Researcher: The target is a putative pterin-4-alpha-carbinolamine dehydratase from Flavobacteriia. The site spans several strands, with an adjoining loop and parts of nearby helices, and the binder is an antibody Fv.

Target sequence: MEKLTEVQIAEKLKALPHWTFADGYLVSTFQFNDFKECFSAMSRIAFECESHGHHPDWSNRYNRLLIKLITHDAKGVTQKDFDLAGSIEECMISKG

Starting design: VH: QVQLVQSGAEVKKPGSSVKVSCKASGYVESDSDVHWVRQAPGQGLEWMGVILLDFGFTDYNQRFKGRVTITADESTSTAYMELSSLRSEDTAVYYCARYGDELEAVAYWGQGTLVTVSS VL: DIVMTQTPLSLSVTPGQPASISCRSSRSLPLSPGIWGLHWYLQKPGQSPQLLIYKASNRHIGVPDRFSGSGSGTDFTLKISRVEAEDVGVYYCSQLLSTPMTFGQGTKLEIK

Modelled complex:
Amino acid sequence: MEKLTEVQIAEKLKALPHWTFADGYLVSTFQFNDFKECFSAMSRIAFECESHGHHPDWSNRYNRLLIKLITHDAKGVTQKDFDLAGSIEECMISKG
Amino acid sequence: QVQLVQSGAEVKKPGSSVKVSCKASGYVESDSDVHWVRQAPGQGLEWMGVILLDFGFTDYNQRFKGRVTITADESTSTAYMELSSLRSEDTAVYYCARYGDELEAVAYWGQGTLVTVSS
Amino acid sequence: DIVMTQTPLSLSVTPGQPASISCRSSRSLPLSPGIWGLHWYLQKPGQSPQLLIYKASNRHIGVPDRFSGSGSGTDFTLKISRVEAEDVGVYYCSQLLSTPMTFGQGTKLEIK
């Protein structure tokens, strides 16, 4: 999987309104009503990660979730990162 | 009510650095993101960067990459922004601003710190 | 970067008359389903910016009900139903859906 250029990343980010490119990563933060809603979302995301064979660098504090995506083998962001980001967004649509 | 108090005005020479402080008082202290925004005389607002206190994560406007450093000291409820290699076009009022979690918007602004860069 | 474009950039209004400010973003600003990540700030002369409207249509505490926000997607509007002298200043729309946080150019409101 080839590393995307910044121009390609900027174009693809048009479809991912919650995401930005920072320090070599696709980055997003999410906020939930409480910890259990955050953890429930993380659980749903975990199943998507396994389905994709691709996993985030992420952190959770109470009701906040920071997600960073990169493809280590490519030493940059690839289409795999965008595919997973899209699946993560789908998980957020059904937060309730 | 959150109150943000910034350090005083500074006059600096080109090539030097400035470090502006922003101390939070009142009820909001810990977890809200701290943003830095500047405004050159007669100009609009320009975002410089943010520190996510929850995560210790910083993100900077690429226009300042390499020149801006944002840090925080939670024991004193104080955030800092340091801008290095100052130029005359860095003359501006520098604001700290904090995110209001329940509003999901930047809501609380410091009084601003005028930094004048002149030879 | 998400570009925020305001029109008009200057507005001169007779007291008691309505005012309207438009903000257009270079891409859609969905924060969550049905919720838009577009905010309005007022900077009165000599003061720091203050939050006026958050998430497109919600008035911040202490903001008079003559201020209202509306819009969706890429197009947003701030309206003042009856302009008062204390409304003088520069109005900015802004997004923080993604970094960098960006602002419109500002709309300076003056009293005729």

Modeller: Every structure and effect discussed here is a model's prediction, plausible but unconfirmed by measurement. Numbering is sequential along each chain. Binder residues carry VH or VL, and all others belong to the target.

Researcher: The first candidate combines VH Y99K and VH D101N in CDR-H3 with VL L31E in CDR-L1. How does it fare?

Modeller: It ranks better than the start, and all three substitutions are carried forward. VH 99 has no stable contact as either residue. VH D101 makes a backbone hydrogen bond to Q31, which the asparagine only grazes, and VL L31E gives up a backbone hydrogen bond to H18. Elsewhere, VH F57 leaves L66 and K68, and VL T99 loses its hydrogen bond to T20. These losses don't explain the gain, and no single substitution can take the credit.

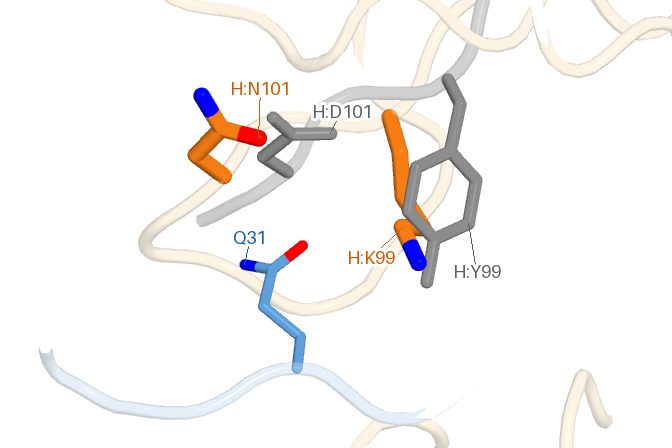
VH D101N and VH Y99K are shown with Q31, with old side chains in gray, new ones in orange and the target's residues in blue. These views use one predicted model apiece and draw its polar contacts as dashes; the text goes by what most predictions agree on, which may be fewer bonds.

Researcher: What about VL T99S, in CDR-L3?

Modeller: It is expected to help, and joins the best design so far. Both side chains only brush T20, but VH K99 now hydrogen-bonds to Q31 and VL P33 rests against F32. Removing a methyl group may let the loops settle differently, apparently outweighing the new proximity of two positive charges, VH K99 and R64.

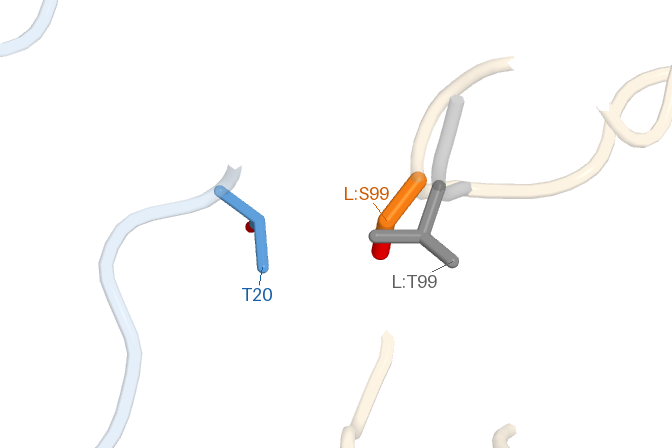
VL T99S is shown with T20.

Researcher: And VH F55Y, in CDR-H2?

Modeller: That candidate is a far poorer predicted binder. Phenylalanine lies against S59, R61, R64, L65 and L66. Tyrosine adds a hydrogen bond to the S59 backbone but keeps only the packing with S59 and L66. Packing between VH D54 and R64 also goes, as does that between VL P33 and F32. Accommodating the hydroxyl probably pulls the ring out of a snug seat.

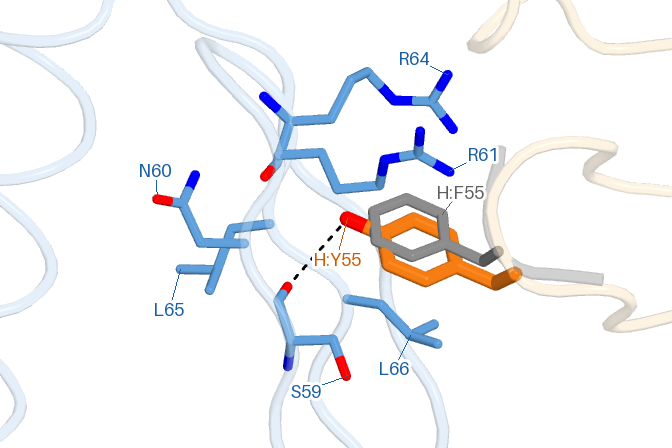
VH F55Y is shown with S59, N60, R61, R64, L65 and L66.

Researcher: What does VH L52F do in the same loop?

Modeller: It is predicted to weaken binding. Leucine lightly touches T29 and R64, whereas phenylalanine presses against T29, and VL P33 loses F32. The extra bulk may gain local contact at the expense of the wider fit.

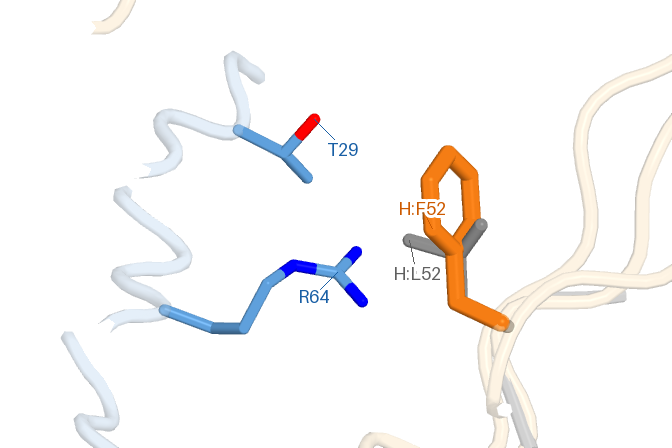
VH L52F is shown with T29 and R64.

Researcher: How does VL S98H, in CDR-L3, compare?

Modeller: It ranks worse. Serine sits against P17 and hydrogen-bonds to its backbone. Histidine trades both interactions for packing with T20, and VL R27 also loses P17. A small hydroxyl side chain seems better suited to approaching the target's backbone here.

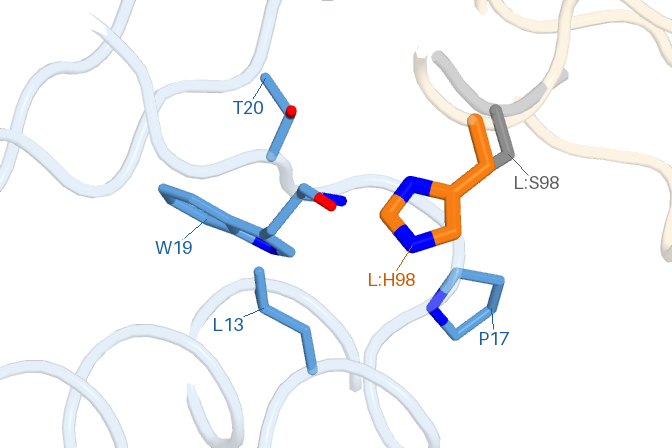
VL S98H is shown with L13, P17, W19 and T20.

Researcher: What happens with VL R27S, in CDR-L1?

Modeller: It ranks about the same and is not adopted. Arginine hydrogen-bonds to the K14 backbone and leans on P17, while serine makes no lasting contact. VL P33 also leaves F32, and VL G34 loses a backbone hydrogen bond with Q31. These interactions appear dispensable.

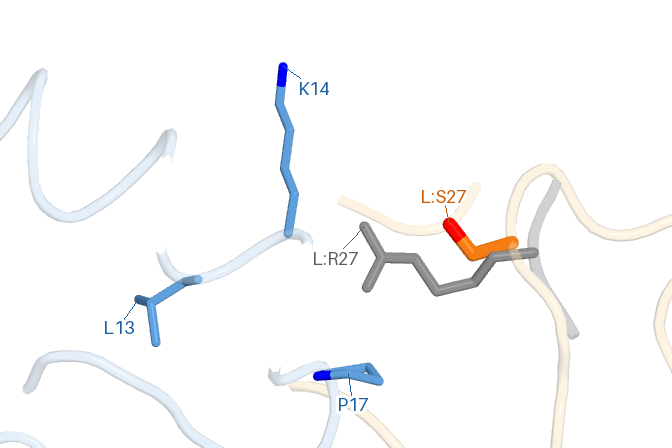
VL R27S is shown with L13, K14 and P17.

Researcher: And VL S98W, back in CDR-L3?

Modeller: The substitution is expected to hurt. Tryptophan covers P17 and H18 but loses serine's hydrogen bond to the P17 backbone. As with histidine, a ring's packing seems a poor exchange for a compact polar contact.

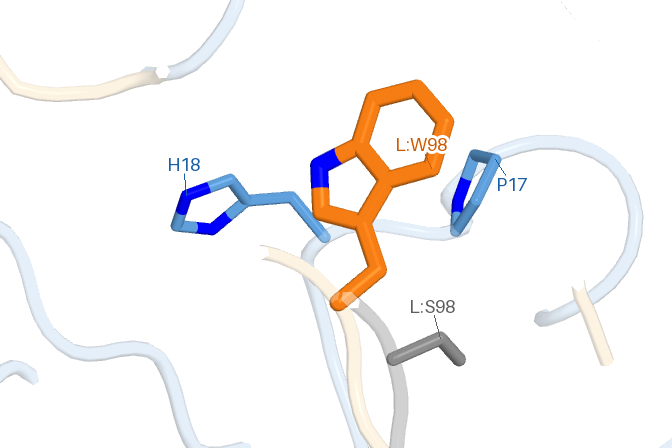
VL S98W is shown with P17 and H18.

Researcher: What is the prediction for VH F55I?

Modeller: It is predicted to destabilize the complex. Isoleucine keeps R64 and L66 but misses S59, R61 and L65. The binder shifts, bringing VH L52 against T29 and R64 and VH F57 against T29, while VL P33 and VL G34 lose F32 and Q31. Together with the tyrosine result, this suggests that the patch prefers a flat ring without a polar tip.

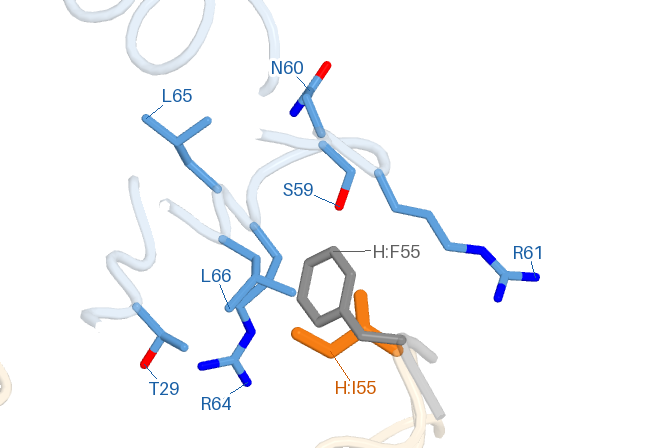
VH F55I is shown with T29, S59, N60, R61, R64, L65 and L66.

Researcher: Suppose VH L52P, VH E104D in CDR-H3 and VL E31R come together?

Modeller: The combination ranks far worse. Beforehand, VH L52 skims T29 and R64, VH E104 skims Q31, and VL E31 has no regular partner. Afterward the binder cannot be placed reliably, so its contacts are unknown. Proline might distort CDR-H2, but the three effects cannot be separated.

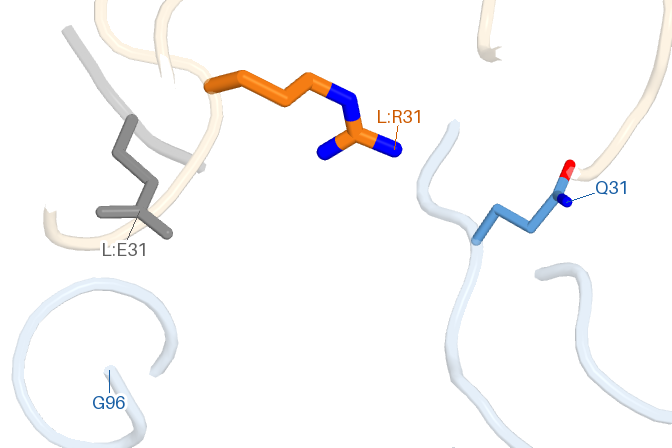
VL E31R is shown with Q31 and G96, with the variant laid onto the earlier design's pose.

Researcher: What about VH D33M alone, in CDR-H1?

Modeller: It is predicted to weaken binding greatly. Aspartate forms a salt bridge with R64, and with methionine no trustworthy binding arrangement emerges. A neutral side chain cannot replace that charge pairing, which likely anchors the interface.

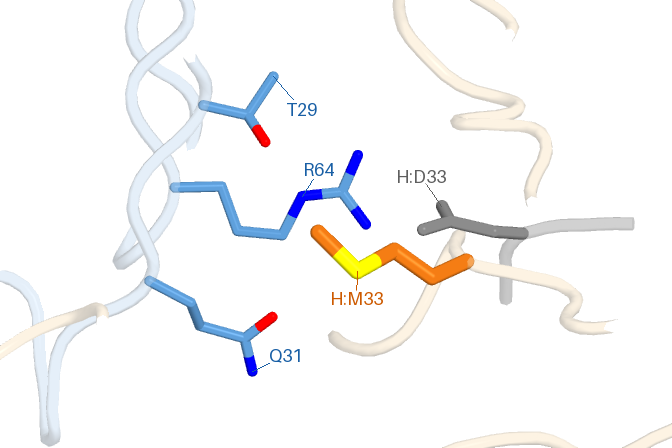
VH D33M is shown with T29, Q31 and R64.

Researcher: How does VH F57L, in CDR-H2, turn out?

Modeller: It gives a poorer predicted binder. Phenylalanine rests on V27, while leucine meets L66 instead, and VL P33 and VL G34 lose F32 and Q31. Hydrophobicity alone seems insufficient without the ring's reach and shape.

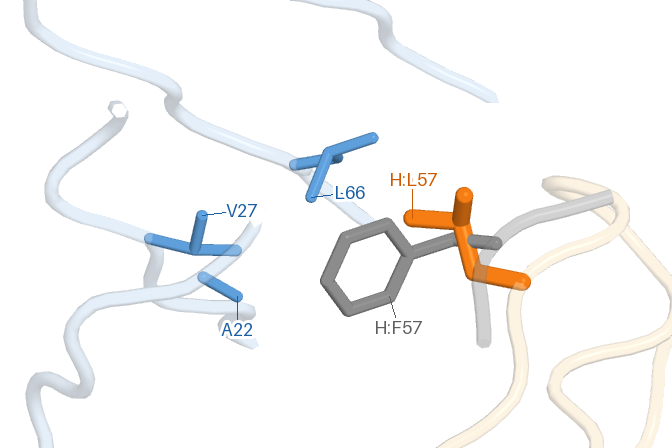
VH F57L is shown with A22, V27 and L66.

Researcher: And VH D31G, in CDR-H1, with VH L52F and VH F57K?

Modeller: Together they are expected to hurt badly. In the best design so far, VH D31 lies against R64 and makes a backbone hydrogen bond to it, VH L52 grazes T29 and R64, and VH F57 meets V27. The candidate's placement is too uncertain to read new contacts. VH L52F ranks worse by itself, but its share of this larger drop is unknown.

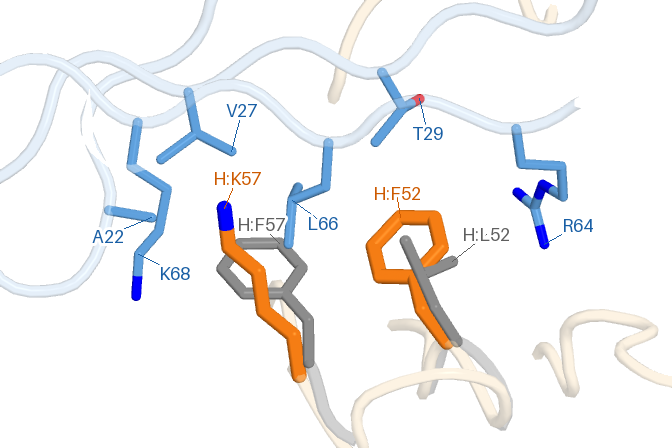
VH F57K and VH L52F are shown with A22, V27, T29, R64, L66 and K68, with the variant laid onto the earlier design's pose.

Researcher: What comes of combining VH L52Y, VH F55M and VL R27T?

Modeller: They are predicted to destabilize the complex severely. They replace the leucine near T29 and R64, the ring seated among S59, R61, R64, L65 and L66, and the arginine reaching K14 and P17. No dependable arrangement results. Losing the ring is a plausible contributor, though this candidate doesn't isolate it.

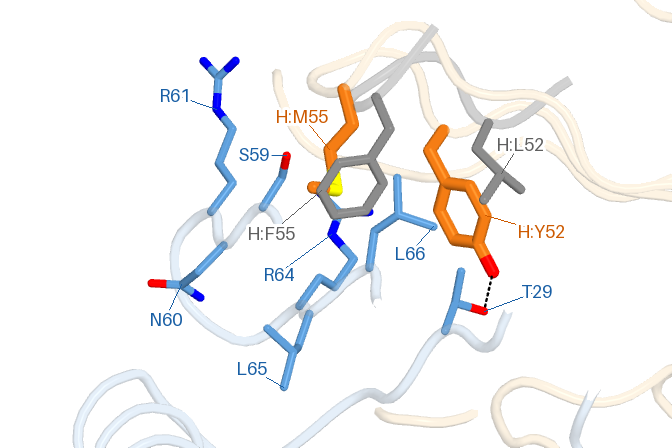
VH F55M and VH L52Y are shown with T29, S59, N60, R61, R64, L65 and L66.

Researcher: How about VL R27D?

Modeller: It ranks worse. Aspartate loses arginine's contacts with K14 and P17 and forms no stable replacement. Since serine loses them without penalty, the negative charge is the likelier problem.

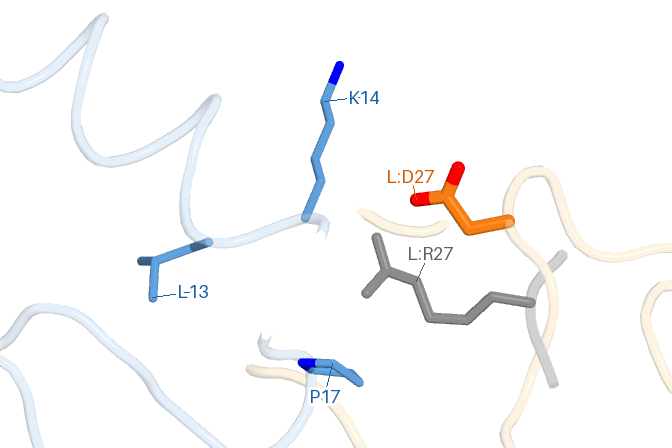
VL R27D is shown with L13, K14 and P17.

Researcher: And VL P100T, in CDR-L3?

Modeller: It is predicted to strengthen binding, and is kept. Proline has no persistent contact, and threonine only just reaches T20. However, VH D59 gains a hydrogen bond to T20, framework residue VL I2 settles against P17, and VL S98 moves its hydrogen bond from the backbone of P17 to that of T29. Lifting proline's backbone constraint may let the surrounding residues fit better.

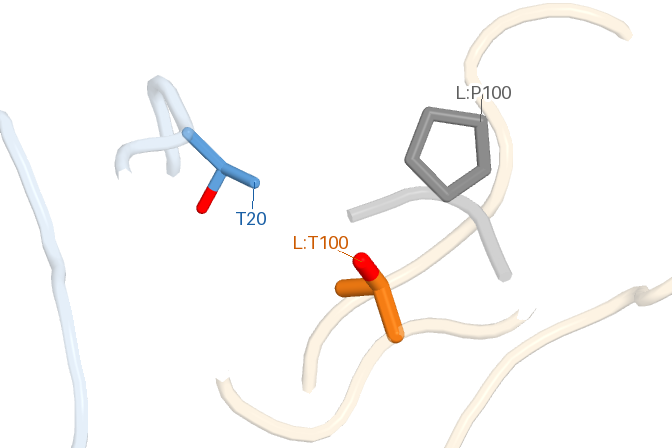
VL P100T is shown with T20, with the old binder laid onto the new pose.

Researcher: Which design is best overall?

Modeller: The one carrying VH Y99K, VH D101N, VL L31E, VL T99S and VL P100T. It ranks far better than the start, and its interface is predicted with confidence.

Final design: VH: QVQLVQSGAEVKKPGSSVKVSCKASGYVESDSDVHWVRQAPGQGLEWMGVILLDFGFTDYNQRFKGRVTITADESTSTAYMELSSLRSEDTAVYYCARKGNELEAVAYWGQGTLVTVSS VL: DIVMTQTPLSLSVTPGQPASISCRSSRSLPESPGIWGLHWYLQKPGQSPQLLIYKASNRHIGVPDRFSGSGSGTDFTLKISRVEAEDVGVYYCSQLLSSTMTFGQGTKLEIK

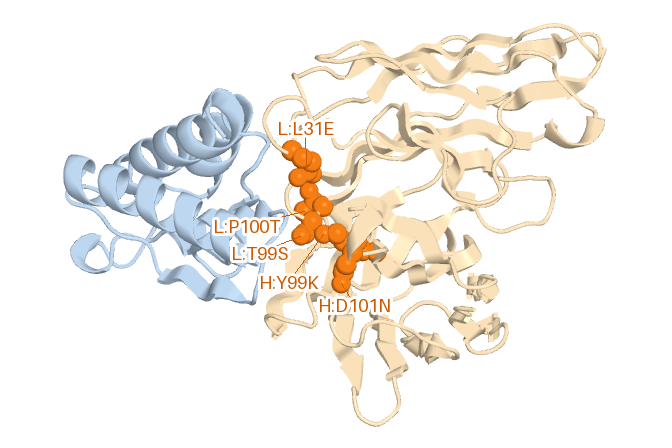
The whole final complex is shown with the target in pale blue, the binder in pale orange and side chains that differ from the start as orange spheres.

Researcher: So what does this target want from a binder?

Modeller: The predictions favor acidic partners for R64, which forms salt bridges with VH D33 and VH D54, though only VH D33 is probed by substitution. They favor phenylalanine at VH 55, against the strand surface around R64, and at VH 57, which ends up against A22, V27, L66 and K68.

In CDR-L3 they favor small polar residues. VL S98 hydrogen-bonds to S28 and the backbones of H18 and T29, VL S99 hydrogen-bonds to T29 and R64, and threonine is preferred to proline at VL 100. Both improvements from single substitutions arise in this loop, at positions with little direct contact beforehand.

The predictions argue against removing the VH D33 charge, altering either of those phenylalanines, placing bulky rings at VH 52 or VL 98, and putting aspartate at VL 27, where serine is tolerated.